A nanobody against BolA: side-chain replacements at the interface

The target was the cell division protein BolA from Gammaproteobacteria, possibly a single domain of it, and the binder was a 123-residue nanobody (VHH).

Target sequence: METNQVETLLKDALSLDEIIVKANGSHYEVIAVGTCFDGLRRLKREQLIYGPLMDTIKDGTIHAVSIRAFTPDEWQKERKFILPQ

Starting nanobody: QVQLQESGGGLVQAGGSLRLTCALSERTYSIVTAGWFRQPPGKEREFVASLFWLLNLTHYTDSVKGRFTISRDNAENTLYLQMNSLKTEDTAVYYCAAARSFTRYSLEYFDYWGQGTQVTVSS

Co-folded model of the target and the binder:
């Protein structure tokens, strides 16, 4: 599954300001930024991301997913430590 | 810190059964995947089974399908591996493992590991 297909699934389901998806084979890293995460703890934020991906997880297309979910305010603070320099 | 401790290993005749237990000593709400790996004598550690918490989704290596069952007890922070119809090739040190991310079988994505428990299947 290509990274832009993962991005489209998440964008269609969630109100995101930014999304970055990296892949190594069937293993995906997702960075998502949006106000939909405001007031939510880590596991609840991850549940929002897993929801749209549920069918691809169940059918075995995605073998691993690591998630980092930020509000826009959190992303302003963290982006320089996460994005390639 | 999540700590994992396996128990239930031992010596058993081929065709027999064992139930492995993995106790997680700390809060597990940051764990989304748990699994069992094994290391046969003289071989590398290999995947056996995994359980994704959110969907209760299981995955098994082909050689154990239909014989082994992974499960958990949410109330007791305990992971199980029920091993039936054991074969001599199942002889190995069995390791419990846990991950903070969804992973089906990839060893490098498991963050926490137990010390292992020996299972020996005699003919």
């Amino acid at each position: 599954m290509e990274t832009n297909q993962v991005e489209t699934l998440l964008k269609d389901a969630l109100s995101l300001d930014e999304i970055i998806v990296k892949a190594n084979g069937s293993h995906y890293e997702v960075i998502a930024v949006g106000t939909c995460f405001d007031g939510l703890r880590r596991l609840k934020r991850e549940q929002l991301i897993y929801g749209p991906l549920m069918d691809t997880i169940k059918d075995g297309t995605i073998h691993a997913v690591s998630i980092r979910a930020f509000t826009p305010d959190e992303w302003q603070k963290e982006r320089k430590f996460i994005l390639p320099q | 810190q999540v700590q994992l401790q396996e128990s239930g290993g031992g010596l058993v005749q081929a065709g027999g059964s064992l139930r492995l237990t993995c106790a997680l000593s700390e809060r597990t709400y940051s764990i989304v995947t748990a699994g069992w790996f094994r290391q046969p004598p003289g071989k590398e550690r290999e995947f056996v089974a995994s359980l994704f918490w959110l969907l209760n989704l299981t995955h098994y290596t082909d050689s154990v399908k239909g014989r082994f069952t992974i499960s958990r007890d949410n109330a007791e922070n305990t992971l199980y591996l029920q091993m039936n119809s054991l074969k001599t090739e199942d002889t190995a040190v069995y390791y419990c493992a846990a991950a903070r991310s969804f992973t089906r079988y990839s060893l490098e994505y498991f963050d926490y590991w137990g010390q292992g428990t020996q299972v020996t299947v005699s003919s």

The site on BolA combined a helical surface (Arg42, Leu43, Glu46, Gln47, Tyr50, Met54, Ile57, Lys58), strand residues (Asn24, His27, Ala64, Val65, Ser66) and loop residues (Arg41, Gly60, Ile62, His63). The starting nanobody laid CDR2 against the helical surface, while CDR3 reached from there to the strands. Residues are numbered sequentially along each chain, not by an antibody scheme, and all replacements were in the nanobody. Every structure and binding effect here was predicted by a model, and experiments might show otherwise.

Design 1. Y29T, F52L and F102R spanned all three CDRs. Tyr29 had grazed BolA's Leu43, and Phe52 had rested on its Tyr50 and Ile57. Phe102 had lain among the target's Tyr50, Ile57, Ile62, His63 and Ala64, with backbone hydrogen bonds to Tyr50 and Val65. The design ranked worse than the start and had no reliable pose. Losing aromatic rings and bringing charge to a largely nonpolar patch were plausible causes.

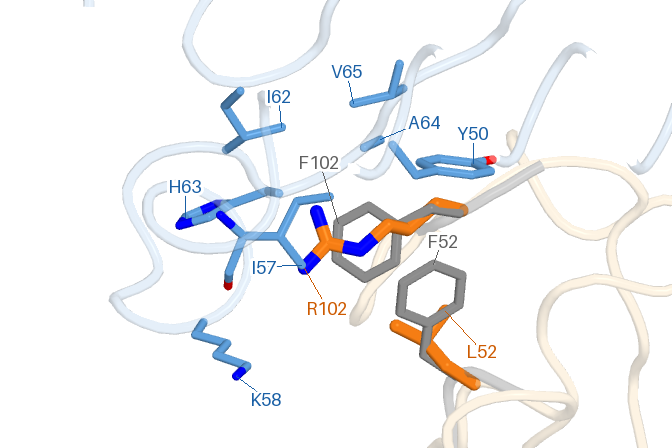
F102R and F52L, laid onto the earlier pose, with old side chains gray, new ones orange and target residues, including Tyr50, Ile57 and Val65, blue. These views use one predicted model apiece and draw its polar contacts as dashes; some don't hold up in repeat predictions, and the text doesn't count them.

Design 2. F102I, Y105N and S106A changed the same CDR3 ring, a tyrosine hydrogen-bonded to BolA's His63 and a serine hydrogen-bonded to its His27. Binding was predicted to be weaker, and the nanobody could not be placed with confidence. Isoleucine is nonpolar but may have lacked the ring's reach, although the other replacements could have contributed.

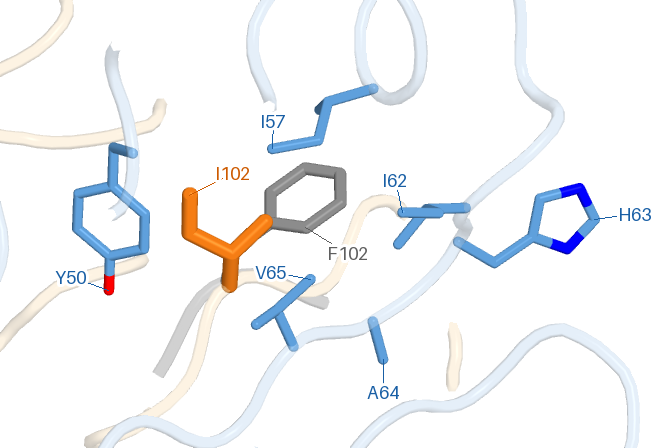
F102I near target residues Tyr50, Ile57, Ile62 and Val65.

Design 3. F102V was paired with R104I. Arg104 had lain against the target's His63, pairing with it backbone to backbone, and had hydrogen-bonded to the backbone of BolA's Ile57. The pair was expected to reduce affinity and left the pose uncertain. Both new residues were shorter and branched near the backbone, so they probably covered less of the site.

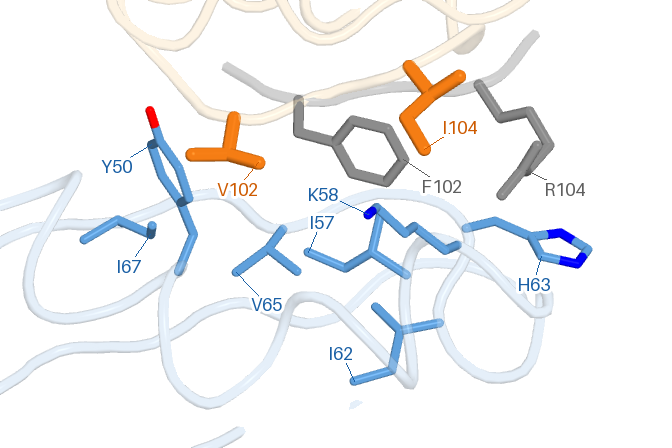
F102V and R104I near target residues Tyr50, Ile57 and His63.

Design 4. L57I changed a CDR2 leucine that had touched BolA's Ile57, and F102Y added a hydroxyl to the CDR3 ring. The design ranked about level with the start. Tyr102 kept the ring's contacts and added a hydrogen bond to the backbone of the target's Ile62. The nanobody's Ile57 shifted onto BolA's Lys58, which Leu55 left, so gains and losses may have balanced.

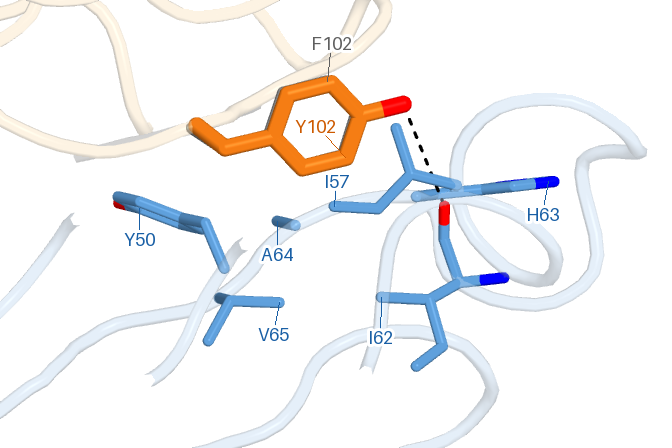
F102Y near target residues Tyr50, Ile57, Ile62 and Val65.

Design 5. L57I was tried with Y105G and Y109D. Tyr105 had engaged BolA's His63, and Tyr109 had covered its His27 and Ala64. Predicted affinity was essentially unchanged. Gly105 made no lasting contact, and the hydrogen bonds of Arg104 to the target's Ile57 and Ser106 to His27 disappeared, but Asp109 bonded to His27 and Val32 met Tyr50. Neither tyrosine seemed essential. The starting nanobody remained the best design so far.

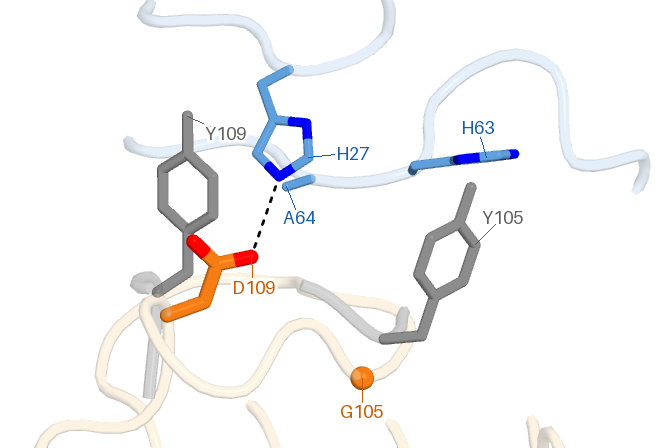
Y109D and Y105G near target residues His27, His63 and Ala64.

Design 6. S101N, at a serine that had rested on BolA's Ser66, accompanied F102Y. This design was predicted to bind more tightly, and both replacements were kept. Asn101 stayed on Ser66, and Tyr102 again bonded to the backbone of the target's Ile62. That bond may have helped, but it had brought no net gain in design 4, so tyrosine alone could not be credited.

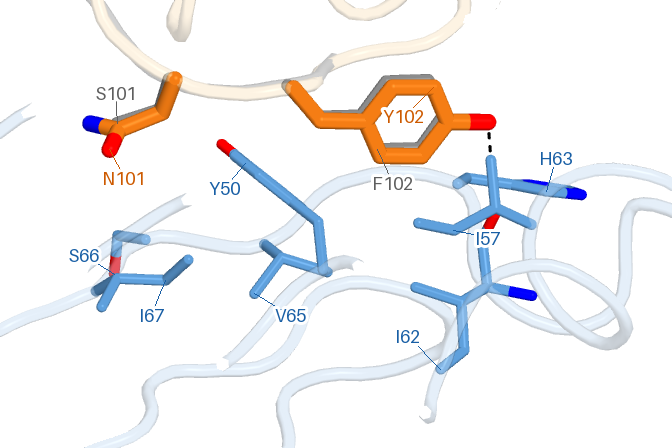
F102Y and S101N near target residues Tyr50, Ile62, Val65 and Ser66.

Design 7. R100V removed an arginine that had lain against BolA's Arg42 despite their like charges, and Y109V removed the ring over His27 and Ala64. The result ranked worse than design 6, without a dependable pose. Any relief of repulsion was apparently outweighed. Since position 109 had tolerated aspartate, suspicion fell more on Val100.

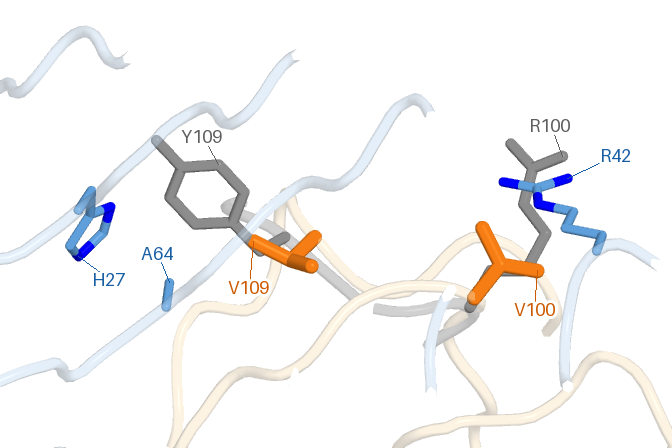
R100V and Y109V near target residues Arg42, His27 and Ala64.

Design 8. V32Y, F52Y and L54Q altered residues facing the helical surface. Val32 had brushed BolA's Leu43, Glu46 and Tyr50, Phe52 had met Tyr50 and Ile57, and Leu54 had met Gln47 and Tyr50. Together they were expected to reduce affinity greatly, and no convincing complex emerged. Added bulk and polarity probably disturbed the nonpolar packing around the target's Tyr50.

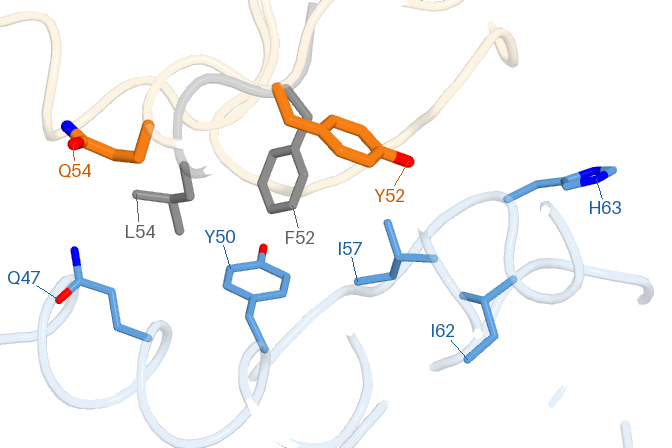
F52Y and L54Q, laid onto the earlier pose, near target residues Gln47, Tyr50 and Ile57.

Design 9. F52M exchanged the ring on BolA's Tyr50 and Ile57 for a flexible chain, while N101V changed the residue against Ser66. The design ranked far worse, and its placement was unreliable. Methionine may have packed less well than the ring, or valine may have suited the polar Ser66 poorly.

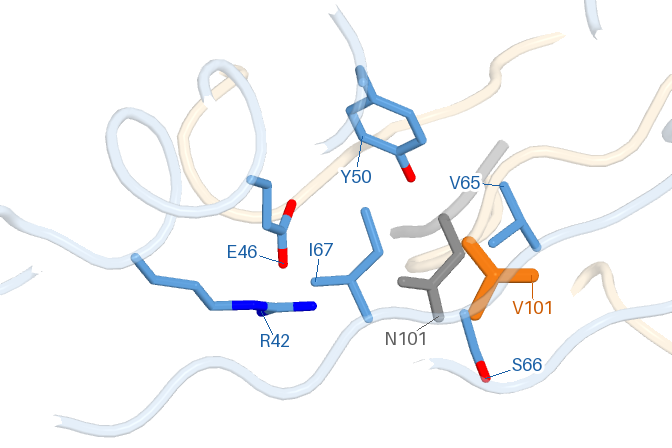
N101V near target residues Tyr50, Val65 and Ser66.

Design 10. Y29G, R100P and Y102L replaced the residue near BolA's Leu43, the arginine on Arg42 and the ring between Tyr50 and Ile62. Much weaker binding was predicted, with no well-defined pose. Leucine could offer neither an aromatic face nor a hydroxyl, and proline may have distorted CDR3.

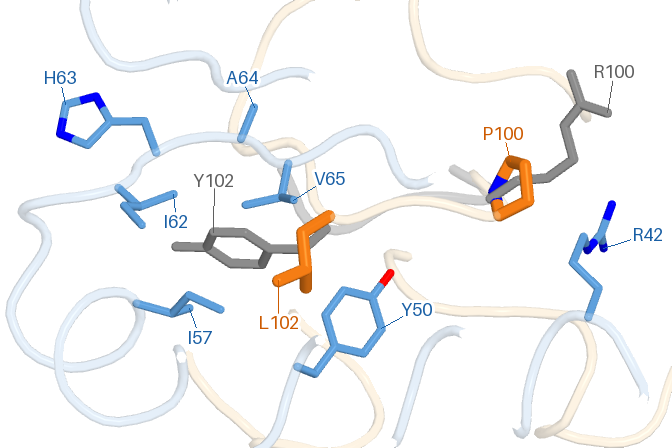
Y102L and R100P near target residues Arg42, Tyr50, Ile62 and Val65.

Design 11. L57I, T103V and Y105D changed the leucine on BolA's Ile57, a threonine grazing His63 and Ala64, and the tyrosine bonded to His63. The combination was expected to enhance affinity greatly and became the best design so far. The nanobody's Ile57 now touched both Ile57 and Lys58 of the target. However, Val103 and Asp105 made only slight contact, and Tyr102 lost its packing and hydrogen bond with Ile62. The contacts did not explain so large a gain.

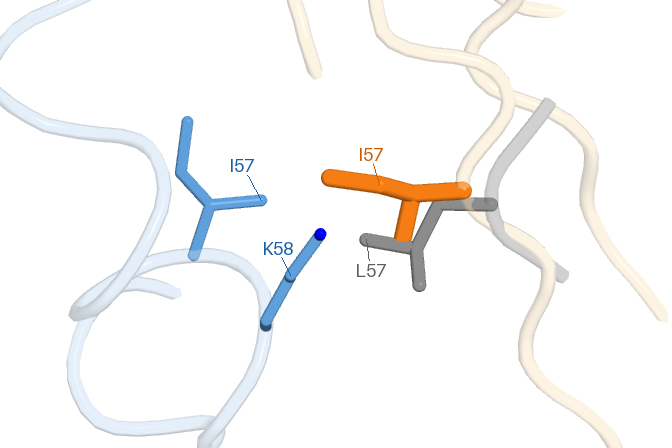
L57I near target residues Ile57 and Lys58.

Design 12. S30G, N101S and Y109L affected a serine skimming BolA's Arg42, the asparagine on Val65 and Ser66, and the ring on His27 and Ala64. The design ranked about the same as design 11 and was not kept. Gly30 had no stable contact, Ser101 retained Ser66 and Leu109 retained His27, while Ser106 stopped packing there. The lost contacts seemed to matter little.

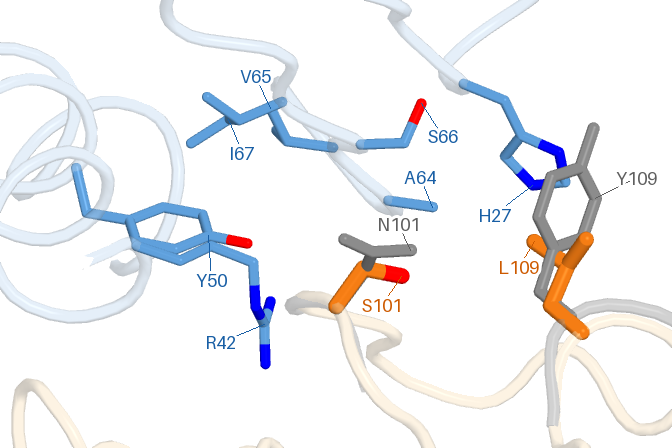
N101S and Y109L near target residues His27, Ala64, Val65 and Ser66.

Design 13. L54M and L55M changed the leucines on BolA's Leu43, Tyr50 and Met54, and V103T restored threonine beside His63 and Ala64. Binding was predicted to weaken. The methionines kept the leucines' contacts, the one at 54 also reached Gln47, and Tyr109 gained a hydrogen bond to His27. Yet the nanobody's Ile57 left the target's Ile57, Asn101 left Val65 and Ser106 stopped packing on His27. Flexible methionines or the loss of Val103 may have loosened the fit.

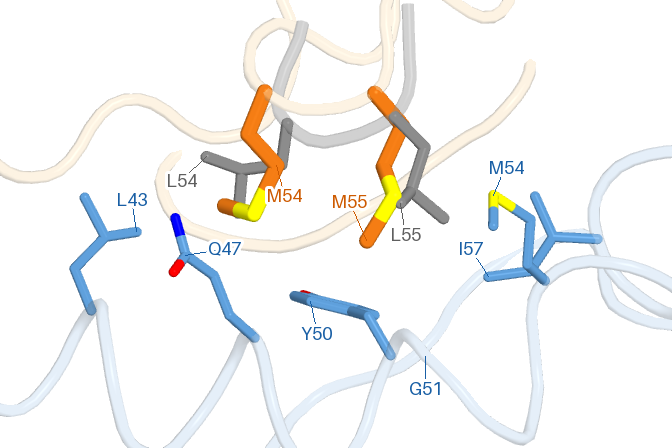
L54M and L55M near target residues Leu43, Gln47, Tyr50 and Met54.

Design 14. Y29R, N101S and R104K replaced a tyrosine now without lasting target contact, the asparagine on BolA's Val65 and Ser66, and the arginine bonded to His63. The design ranked better, and all three were carried forward. Lys104 kept the backbone pairing with His63 and also packed on Gly60. Hydrogen bonds formed from the nanobody's His59, Arg100 and Tyr102 to the target's Ile57, Arg42 and Ile62, respectively. Ser101 stayed on Ser66, while Arg29 approached the like-charged Arg41. The slimmer lysine may have let the loops settle, though its effect was not isolated.

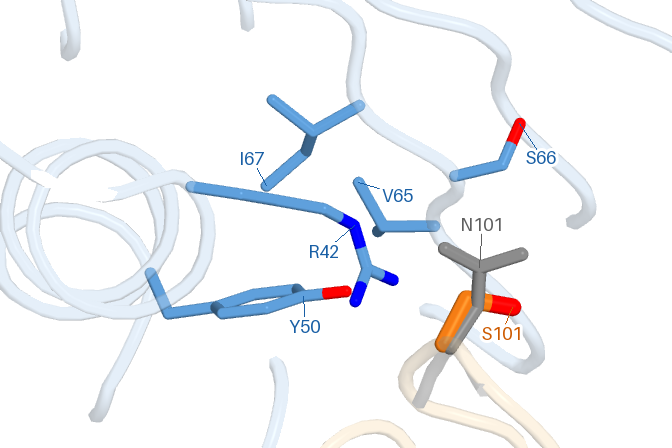
N101S near target residues Arg42, Tyr50, Val65 and Ser66.

Design 15. S30Q lengthened the serine near BolA's Arg42, and Y102N replaced the ring contacting Tyr50, Ile57 and Ile62 through Val65. A large reduction in affinity was expected, and no trustworthy pose was found. As with every other nonaromatic residue tried at 102, the likely problem was poor filling of this patch.

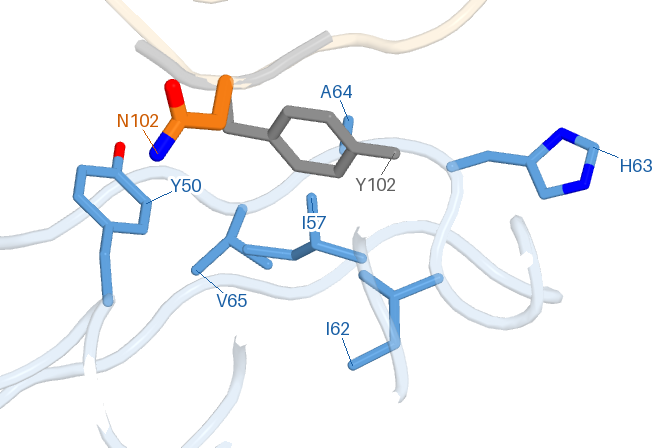
Y102N, laid onto the earlier pose, near target residues Tyr50, Ile57, Ile62 and Val65.

Design 16. Y102F, V103T and D105Y restored three starting residues. Tyr102 had been bonded to the backbone of BolA's Ile62, Val103 had grazed His63 and Ala64, and Asp105 had been bonded to His63. The design ranked far worse than design 14. Tyr105 still engaged His63, but Phe102 lost the Ile62 bond and the packing on Val65. His59 lost its hydrogen bond, Leu55 left the target's Tyr50 and Lys104 left Gly60. The replaced residues had probably helped seat both loops.

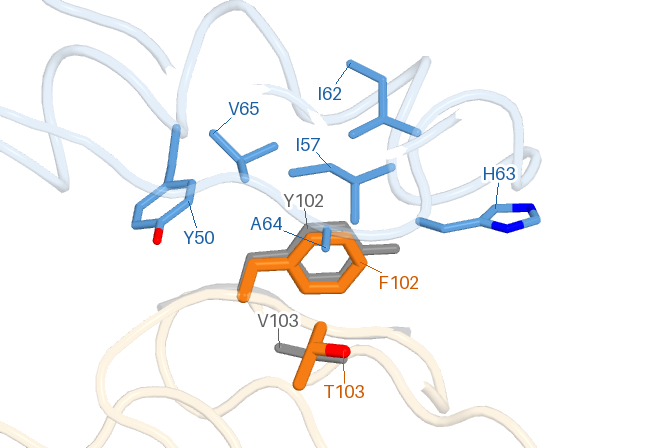
Y102F and V103T near target residues Tyr50, Ile62, His63 and Ala64.

Design 17. S30G, at the serine near BolA's Arg42, was combined with L55T, at the leucine spanning Tyr50 and Met54. The nanobody was predicted to bind much more weakly. Thr55 reached only Met54, which Phe52 now also touched. The nanobody's Ile57 slipped off the target's Ile57, and Tyr102 lost its Ile62 bond and its packing on His63. Because S30G had been tolerated in design 12, the smaller, polar threonine was the likelier cause.

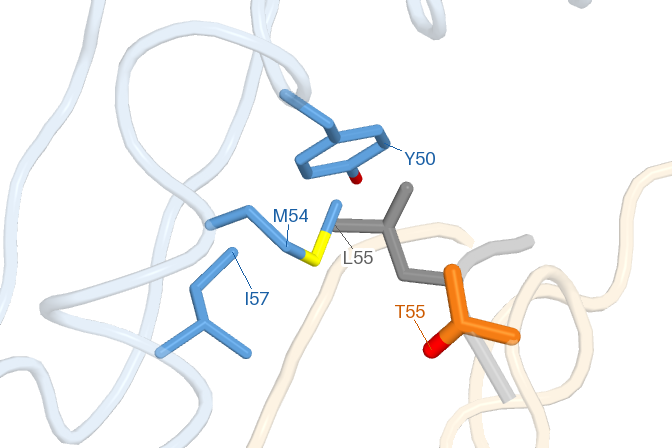
L55T near target residues Tyr50, Met54 and Ile57.

Design 18. H59Q changed the histidine bonded to the backbone of BolA's Ile57, and R100W changed the arginine whose backbone bonded to Arg42. The pair ranked far worse. Both new residues merely brushed the target, both bonds vanished, and Tyr102 withdrew from Ile62 and Val65. The bulky tryptophan may have displaced CDR3, or glutamine may have released CDR2.

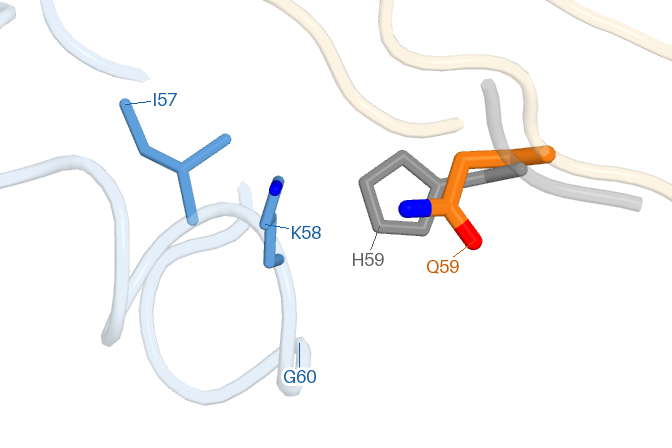
H59Q near target residues Ile57, Lys58 and Gly60.

Design 19. S101D, K104Q and S106A replaced the residues on BolA's Ser66, on Gly60 and His63, and on His27, respectively. They were expected to reduce affinity sharply. Asp101 touched Val65 and Ser66 but sat near the negative Glu46, a probable source of repulsion. Gln104 no longer met Gly60, and Ala106 could not hydrogen-bond to His27. Asp105 also lost its bond to His63, and Tyr102 its packing on Val65.

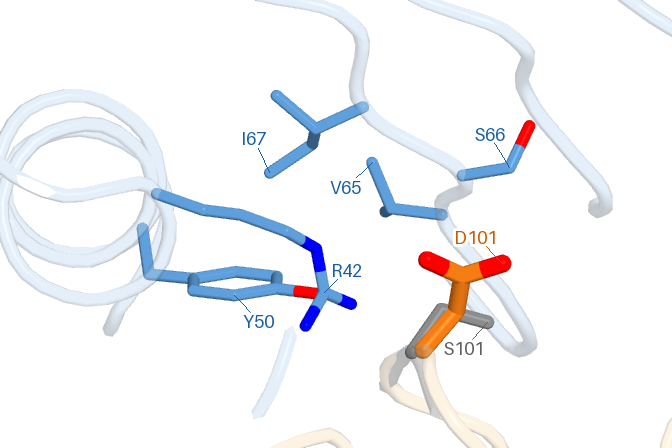
S101D near target residues Arg42, Tyr50, Val65 and Ser66.

Design 14 was the best overall. It ranked far better than the start and had a confidently predicted interface. It carried Y29R, L57I, F102Y, T103V, R104K and Y105D, with position 101 back at serine.

Final nanobody: QVQLQESGGGLVQAGGSLRLTCALSERTRSIVTAGWFRQPPGKEREFVASLFWLLNITHYTDSVKGRFTISRDNAENTLYLQMNSLKTEDTAVYYCAAARSYVKDSLEYFDYWGQGTQVTVSS

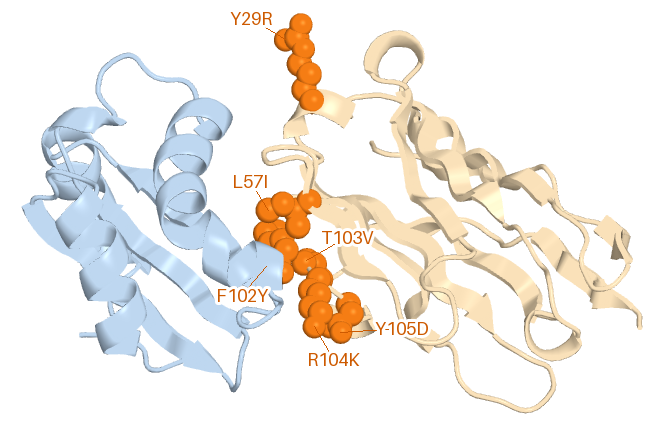
The whole final complex, with the target pale blue, the nanobody pale orange and side chains that differ from the start as orange spheres.

The predictions favored an aromatic residue at nanobody position 102, lying among BolA's Tyr50, Ile57 and Ile62 with its backbone paired to Val65. Tyrosine could also bond to the Ile62 backbone. In CDR2 they favored nonpolar packing on the helical surface from Phe52, Leu54, Leu55 and Ile57, with His59 bonding to the target's backbone. In CDR3 they favored Arg100 beside BolA's Arg42, serine or asparagine at 101, and Val103, Lys104 and Asp105 around His63, with Ser106 at His27. Positions 30 and 109 appeared more forgiving.

The predictions disfavored nonaromatic residues at 102, any replacement tried for Phe52 or Arg100, polar residues at 54 or 55, and negative charge at 101 near BolA's Glu46. Since replacements were always made in groups, these preferences were inferred, and those seen repeatedly, especially the ring at 102, had the firmest support.